An exposed protein strand poses an awkward chemical problem: its backbone and polar side chains are already well served by water, so a binder must replace every interaction it displaces. The site considered here, on an archaeal MIP18 family-like domain-containing protein, combines such a strand with neighboring helices and mixes acidic, basic and nonpolar groups.

The target sequence is: MSMRQKRLQRRVLNVIRGWNDAHGTPLQNLIEGMEISDDATLTLHVCPSRPHCPCCLYDLQNLRENLLNTKGVERVQLEIVGIPDASRWTRTLNEE

The binder is a nanobody (VHH), which starts as: QLQLVESGGGLVQAGGSLRLSCTASGRTLDMGWFRQGPGKEREFVASISRSGDTTYYADSVKGRFTISRDNAKNTLYLQMNSLKSEDTAVYYCAKIIRLPGTDEPPSDEAVSVWGKGTRVTVSS

The two are predicted to dock like this:
Amino acid sequence: MSMRQKRLQRRVLNVIRGWNDAHGTPLQNLIEGMEISDDATLTLHVCPSRPHCPCCLYDLQNLRENLLNTKGVERVQLEIVGIPDASRWTRTLNEE
Amino acid sequence: QLQLVESGGGLVQAGGSLRLSCTASGRTLDMGWFRQGPGKEREFVASISRSGDTTYYADSVKGRFTISRDNAKNTLYLQMNSLKSEDTAVYYCAKIIRLPGTDEPPSDEAVSVWGKGTRVTVSS
């Protein structure tokens, strides 16, 4: 991983650290993995704490939008893991 | 929410051994141990991959400490042998965000969830 990618990774983690869900839980607690590709696509692996709550979907949509505004990030993919409807959440969160 | 609860800390003489345990209440991935000595910043001790196949150790503990996990019990262990006074610290269990890269030890910035800590005191 290049030094540019390492700096971007650190910047992304700092952005995520500033976010809580609507219930006061830090969103960093939900992050299980992060990947940054050569074309500046950020992929986050996220396990939602409340898979039946629509507010969790909104919190993740807002986080995704904020990450898209982060310097050096061109695309953001949120890959949902660890819940029954993971595929549907992933598709919904990554649609424009 | 995931909770990490450490146990097994205590007072031990230099040269002695302790085994720390950390029980997780939910989904885990890569896990690790960090420690904070008196008047010091929290530092990395050891980490282990989700499968248990890959481990990393801080130079100061290599050969003396062994990290392991039992995924059936959702429990992380740290076997600490040949303890020194410099090992005196509060030891924290940690869930680690998987990040791509080389064999660099994870920093505390890569920790998603911290345990409450267990105190280890090594007397001379």

All structures and binding outcomes described here come from computational prediction, not from measurement. Residues are numbered sequentially along each chain, without an antibody numbering scheme. Each design makes one edit to the current lead, initially the starting sequence, and the edit is carried forward only if predicted binding improves.

## Asp103Pro

What happens when Asp103Pro puts a rigid ring into the binder's long third loop? Computed binding goes down sharply. Asp103 has no steady contact with the target, yet the proline variant cannot be placed on the site with confidence. Proline restricts the backbone and lacks an amide hydrogen, so it may disturb the loop shape that other residues depend on.

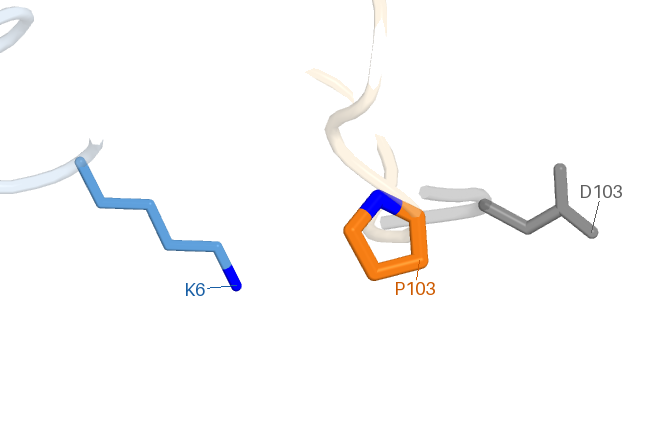
Asp103Pro is overlaid on the earlier pose near target Lys6, with the old side chain gray, the new one orange and the target residue blue. Dashes in these pictures mark polar contacts in a single prediction; a bond that most other predictions lack is treated as absent in the text.

## Leu99Asp

How does the binder fare when Leu99Asp trades hydrocarbon for negative charge? The edit is predicted to be severely damaging. Leu99 rests against target Gln9 and Met34, whereas the aspartate design has no reliable binding arrangement. A carboxylate is costly to strip of water, and a methionine neighbor probably offers little in return.

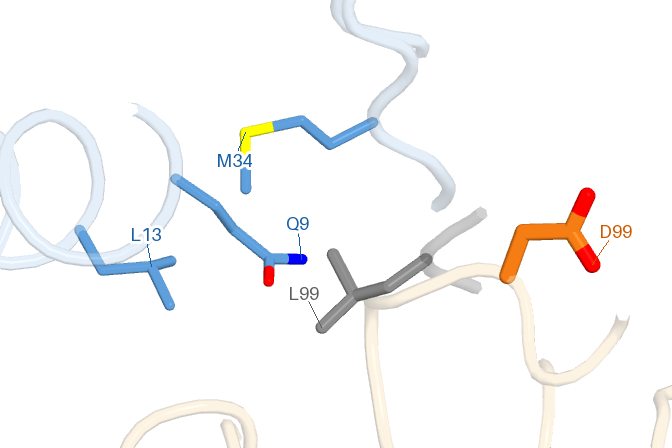
Leu99Asp is shown with target Gln9, Leu13 and Met34.

## Ser112Thr

Does the single methyl group added by Ser112Thr matter? Predicted affinity decreases greatly. Ser112 lies against Asn29 in a target helix, and with threonine the position of the whole binder becomes uncertain. The hydroxyl survives, so the trouble may be a branch that crowds the contact or alters the local backbone.

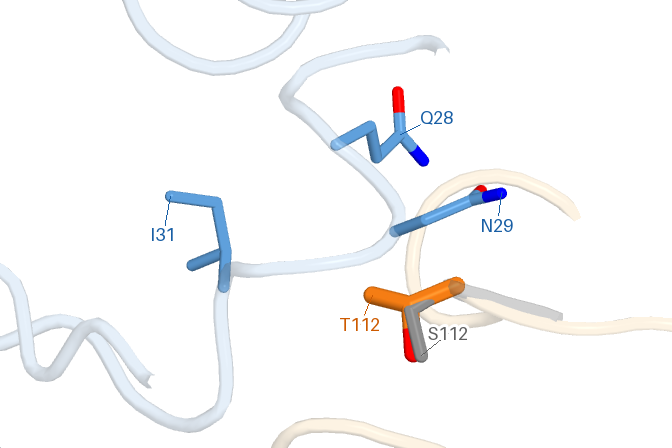
Ser112Thr is superimposed on the earlier pose beside target Gln28, Asn29 and Ile31.

## Leu29Asn

What does Leu29Asn, a polar replacement in the binder's first loop, do? It is predicted to strengthen binding, and this design becomes the current lead. Leucine simply leans on Glu32 of the target strand; asparagine keeps that contact and adds a hydrogen bond to its backbone.

Elsewhere, binder Arg50 gains a salt bridge to target Glu32, and binder Pro100 and Glu109 settle against target Met1 and Arg10, respectively, while binder Ile97 leaves target Gln28. An amide plausibly suits this spot because it satisfies a polar group that leucine can only cover.

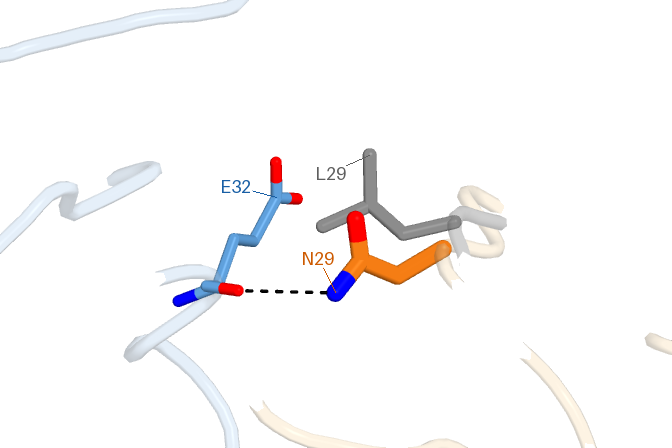
Leu29Asn appears next to target Glu32.

## Pro100Ile

What follows when Pro100Ile removes a ring from the third loop? Computed binding goes up, and the edit joins Leu29Asn in the current lead. Proline touches target Met1 and Glu35. Isoleucine lies against target Met34 and Glu35 and forms a backbone-to-backbone hydrogen bond with Met34. Unlike proline, it has an amide hydrogen to donate, which probably helps extend the strand pairing begun by binder Arg98.

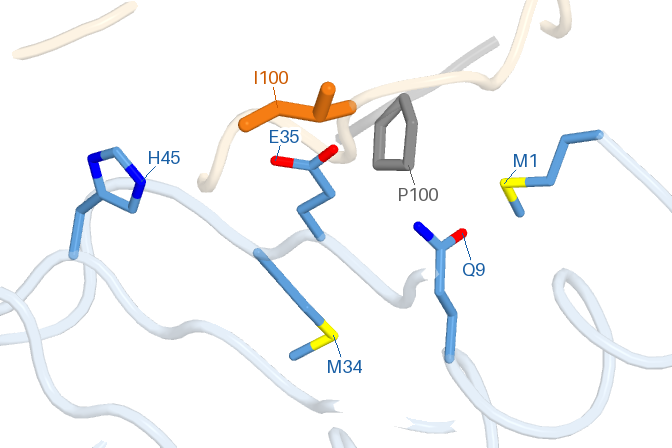
Pro100Ile is drawn among target Met1, Gln9, Met34, Glu35 and His45.

## Thr54Ser

Is the binder's second loop sensitive to losing a methyl group through Thr54Ser? Predicted affinity is essentially unchanged, so the current lead stays. Neither residue makes a lasting target contact. Hydrogen bonds appear elsewhere, from binder Lys95 to target Asn29 and from binder Ser112 to target Gln28, without a clear net benefit.

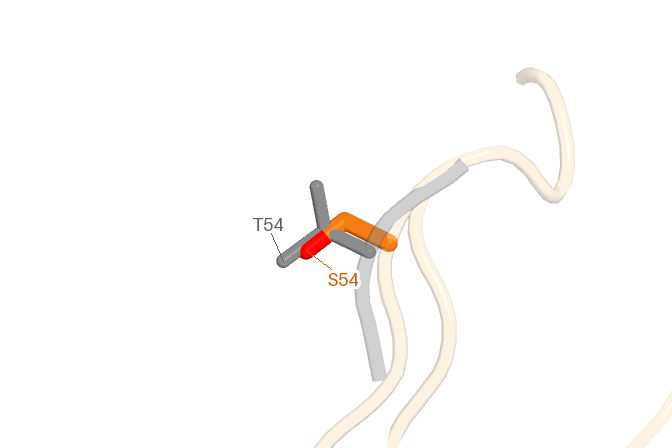
Thr54Ser is shown with no target residue near enough to draw.

## Glu109Trp

How does Glu109Trp, which exchanges an acid for a large aromatic group, turn out? It is predicted to be tolerated, with no gain to carry forward. Glutamate forms a salt bridge with target Arg10. Tryptophan instead spreads over Gln9, Arg10 and Leu13 on the target helix, and its backbone hydrogen-bonds to target Arg17. The new contacts may roughly repay the lost charge pair.

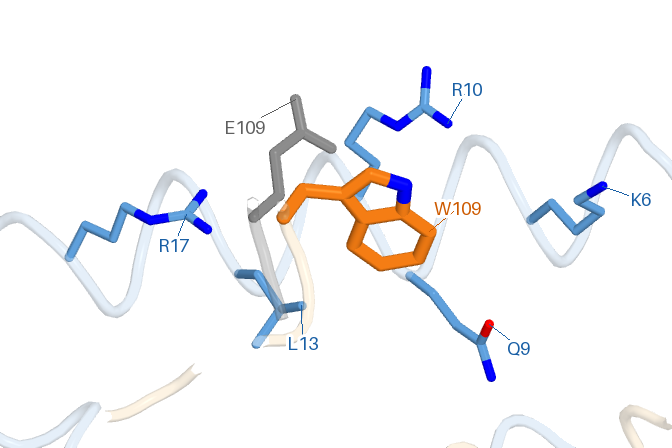
Glu109Trp is pictured with target Lys6, Gln9, Arg10, Leu13 and Arg17.

## Thr28Val

What if Thr28Val keeps a side chain's shape but turns its hydroxyl into a methyl? Computed binding goes down steeply. Threonine only grazes target Glu32, and valine has no steady contact, but their neighbors change. Binder Arg27 loses its salt bridge to target Glu32 and its contact with target Cys47, while binder Asn29 shifts its hydrogen bond from the backbone of Glu32 to the side chain. A new bond from binder Lys95 to the target Ile31 backbone does not compensate. Threonine may therefore help organize the first loop.

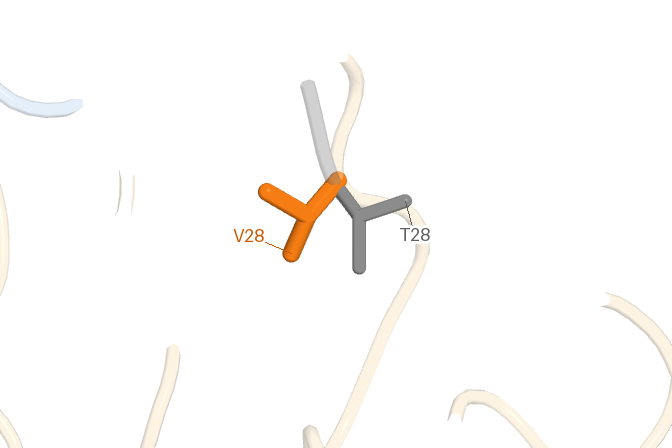
Thr28Val is shown without target residues, as none lies close enough.

## Leu99Ile

Does moving a side-chain branch with Leu99Ile make a difference? Computed binding holds level, and leucine is retained. In the current lead, Leu99 contacts target Gln9, Leu13 and Met34; isoleucine keeps Gln9 and Met34 and exchanges Leu13 for Met1. Either medium-sized hydrocarbon seems to suit this space between helix and strand.

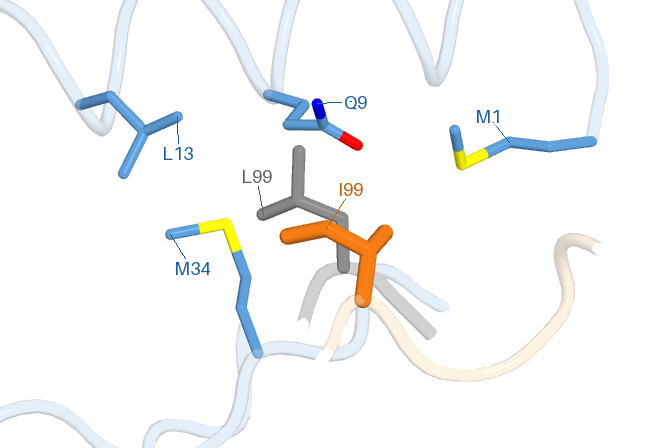
Leu99Ile appears with target Met1, Gln9, Leu13 and Met34.

## Ile97Tyr

What comes of introducing a phenol ring with Ile97Tyr? It is predicted to weaken binding greatly. Isoleucine sits against target Ile31 and Gly33. Tyrosine reaches target Leu13, Ile31, Glu32 and Met34 and hydrogen-bonds to Gln9, while binder Ile100 picks up target His45. These added contacts do not explain the loss, though fitting a large ring so near the paired backbones may cause strain.

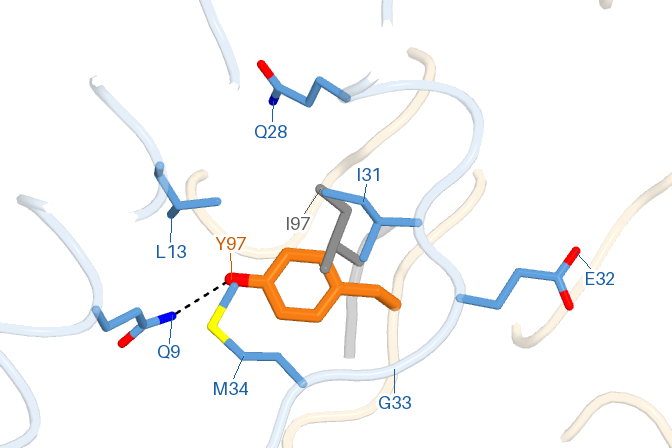
Ile97Tyr is surrounded by target residues including Gln9, Leu13, Ile31, Gly33 and Met34.

## Arg98Leu

How does removing a positive charge through Arg98Leu affect the design? Predicted affinity decreases. Both residues make the same backbone hydrogen bonds with target Glu32 and Met34, and binder Lys95 and Ser112 even gain hydrogen bonds, so the contacts leave the result unexplained. Arginine might contribute a longer-range attraction to the acidic strand.

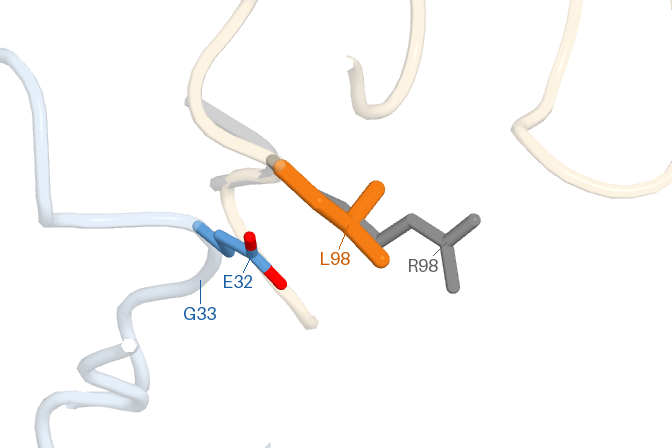
Arg98Leu is drawn beside target Glu32 and Gly33.

## Leu99Trp

What is the effect of a much larger side chain in Leu99Trp? Computed binding goes down. Tryptophan keeps target Gln9 and Met34 but trades Leu13 for Ile36. Binder Ile97 and Glu104 gain contacts with target Met34 and Met1, respectively, while binder Glu109 stops resting on target Arg10. The ring may force the loop into a less favorable fit than leucine or isoleucine allows.

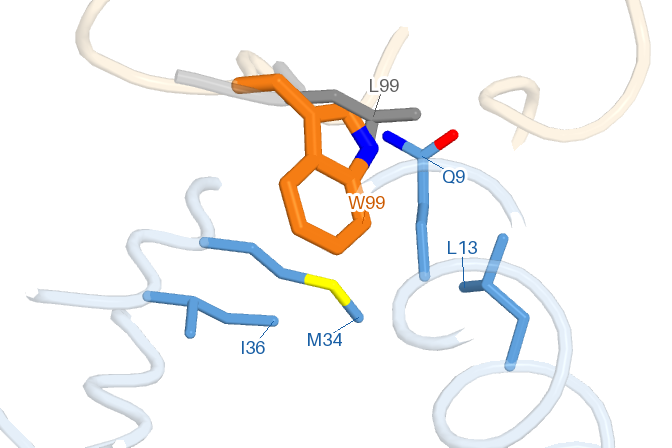
Leu99Trp is shown among target Gln9, Leu13, Met34 and Ile36.

## Leu99Asn

Where does the neutral amide of Leu99Asn leave the binder? This edit is predicted to be damaging. Asparagine gives up target Gln9, Leu13 and Met34 and touches only Met1, although binder Ile100 gains target Gly33 and His45. Together, the variants at position 99 suggest a preference for nonpolar character and moderate size, with negative charge the most costly alternative tried.

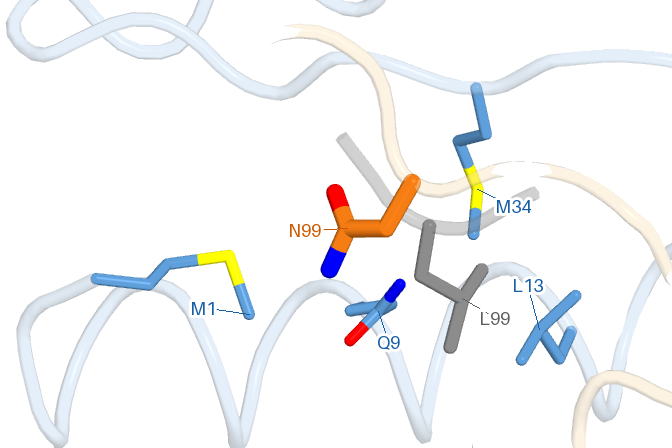
Leu99Asn is pictured near target Met1, Gln9, Leu13 and Met34.

## Arg98Trp

What happens when Arg98Trp replaces a flexible cation with a rigid indole? Predicted affinity decreases sharply. The backbone pairing at this position persists, and tryptophan adds contacts with target Glu32, Gly33 and His45, plus a hydrogen bond to the Glu32 backbone. However, binder Ile100 no longer rests on target Met34. Lost charge could hurt both replacements of Arg98, with bulk adding a further penalty here.

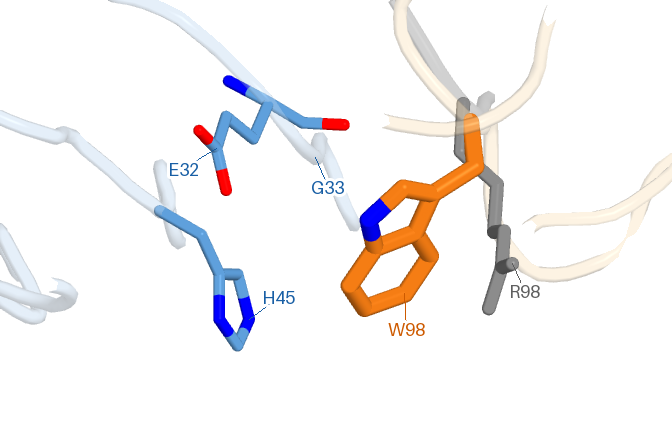
Arg98Trp appears alongside target Glu32, Gly33 and His45.

## Val113Tyr

How does the end of the third loop respond to Val113Tyr? The edit is predicted to be tolerated but no better, so valine stays. Valine lies against target Asn29, which tyrosine only brushes. That contact apparently contributes little, or its loss is offset in some less visible way.

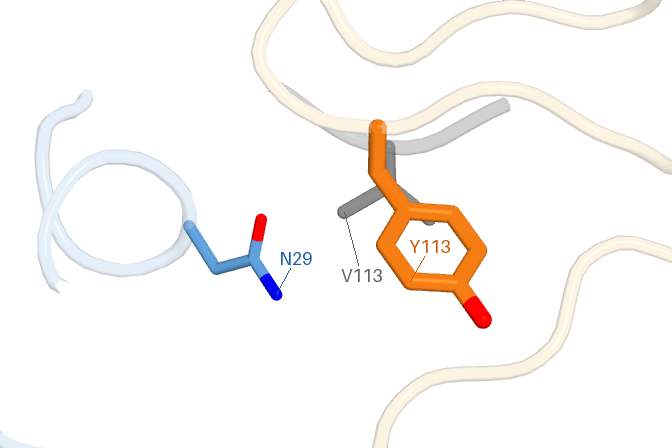
Val113Tyr is shown next to target Asn29.

## Glu109Gln

Does neutralizing an acid with Glu109Gln change anything? Predicted affinity remains about the same, and the edit is set aside. Glutamine loses the salt bridge to target Arg10 but still lies against it, and its backbone hydrogen-bonds to target Arg17. As with tryptophan here, the charge pair seems dispensable, perhaps because water competes for it.

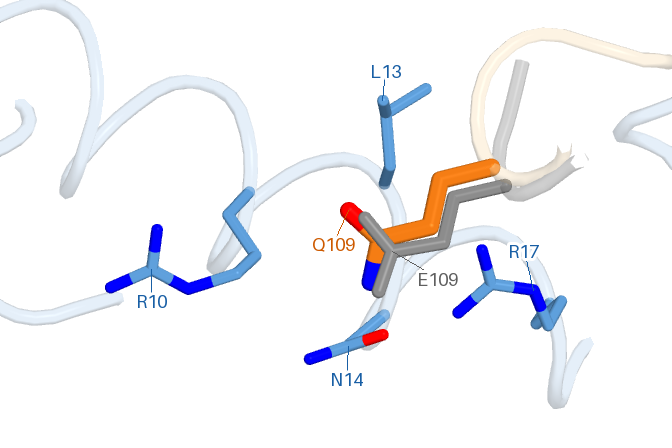
Glu109Gln is drawn with target Arg10, Leu13, Asn14 and Arg17.

## Gly101Phe

What results when Gly101Phe adds a side chain where there is none? The edit is predicted to be highly damaging. Phenylalanine makes fuller contact with target Met1, which glycine scarcely reaches, but binder Ile100 loses its packing against target Met34. Glycine's small size or backbone freedom may be what lets its neighbor sit well.

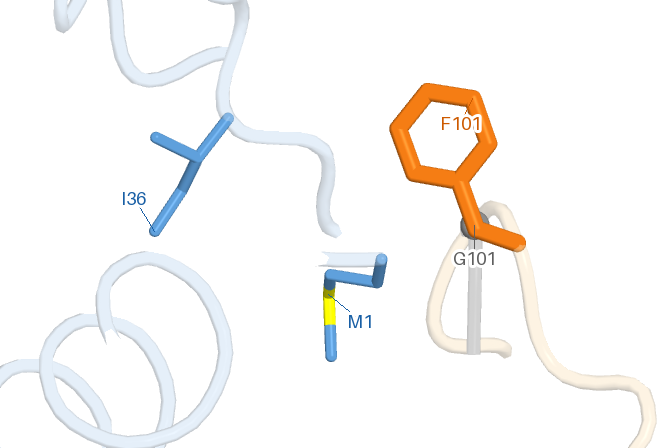
Gly101Phe is pictured with target Met1 and Ile36.

## Ala110Leu

How does lengthening a nonpolar side chain through Ala110Leu play out? It is predicted to be advantageous and enters the current lead. Alanine just brushes target Leu13, and leucine makes only glancing contact with target Gln9 and Leu13. Elsewhere, binder Lys95 gains a hydrogen bond to the target Asn29 backbone and binder Ile100 reaches target Gly33 and His45, while binder Glu109 loses packing against target Arg10. The benefit may thus be indirect, arising from how the loop is seated.

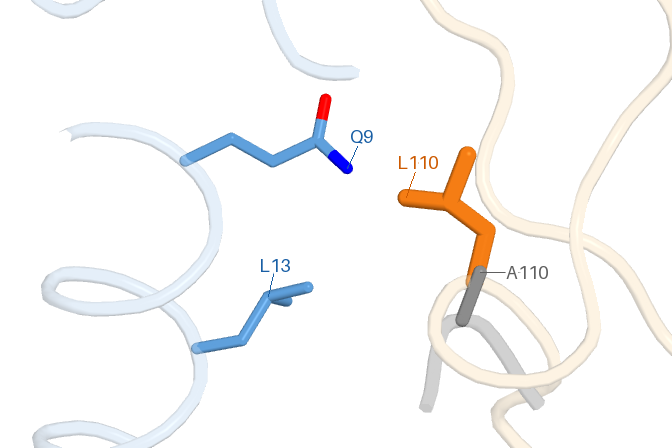
Ala110Leu is shown near target Gln9 and Leu13.

## Asn29Asp

What does converting the binder's amide to an acid with Asn29Asp do? It is predicted to weaken binding. Aspartate still touches target Glu32, but it loses the hydrogen bond to that residue's backbone and brings two negative charges together, both likely costs. Binder Lys95 trades its bond to target Asn29 for a salt bridge with Glu32, and binder Ser112 gains contact with target Asn29, without making up the difference.

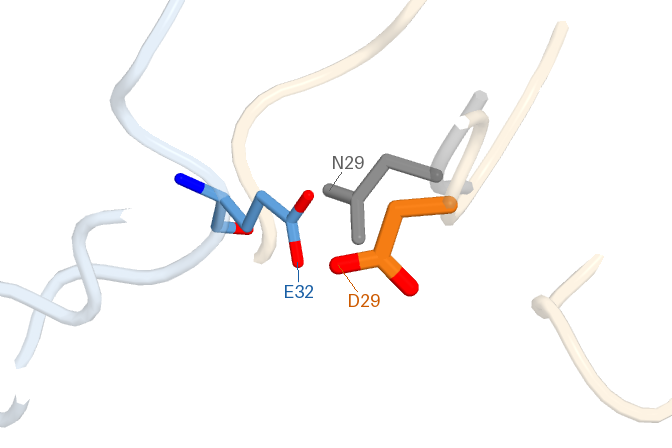
The binder edit Asn29Asp appears beside target Glu32.

## What this target wants

The best design overall carries Leu29Asn, Pro100Ile and Ala110Leu. Its predicted binding is far better than that of the start, and its interface is modelled with confidence.

Its sequence is: QLQLVESGGGLVQAGGSLRLSCTASGRTNDMGWFRQGPGKEREFVASISRSGDTTYYADSVKGRFTISRDNAKNTLYLQMNSLKSEDTAVYYCAKIIRLIGTDEPPSDELVSVWGKGTRVTVSS

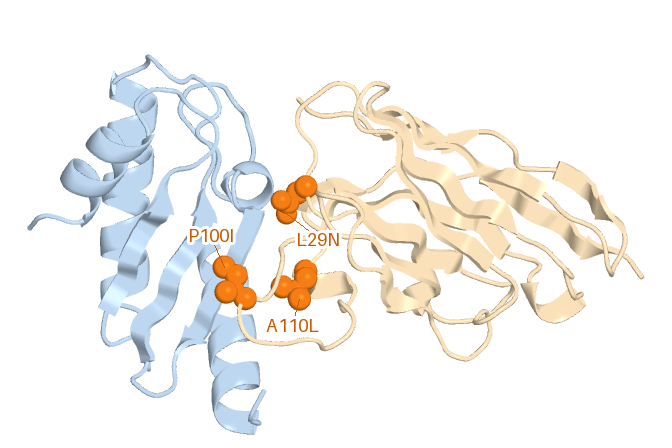
The whole final complex shows the target in pale blue and the binder in pale orange, with side chains that differ from the start as orange spheres.

The predictions favor a binder that pairs its backbone with target Glu32 and Met34 through positions 98 and 100. Arginine is the preferred residue tried at 98, and isoleucine outperforms proline at 100. Beside them, medium-sized aliphatic side chains suit binder position 97, against target Ile31 and Gly33, and position 99, against target Gln9 and Met34. Leucine at binder position 110 appears to support this arrangement.

Around target Glu32, the favored design supplies positive charge from Arg27 and Arg50 and a neutral hydrogen-bonding amide at position 29. Binder positions 54, 109 and 113 accept the replacements tried.

The predictions disfavor acids at binder positions 29 and 99, a polar amide at 99, and aromatic bulk at 97, 98, 99 or 101, even where it adds contacts. They also favor keeping binder Thr28, Gly101, Asp103 and Ser112, which have modest or no direct contact but may shape the loops that carry the interface.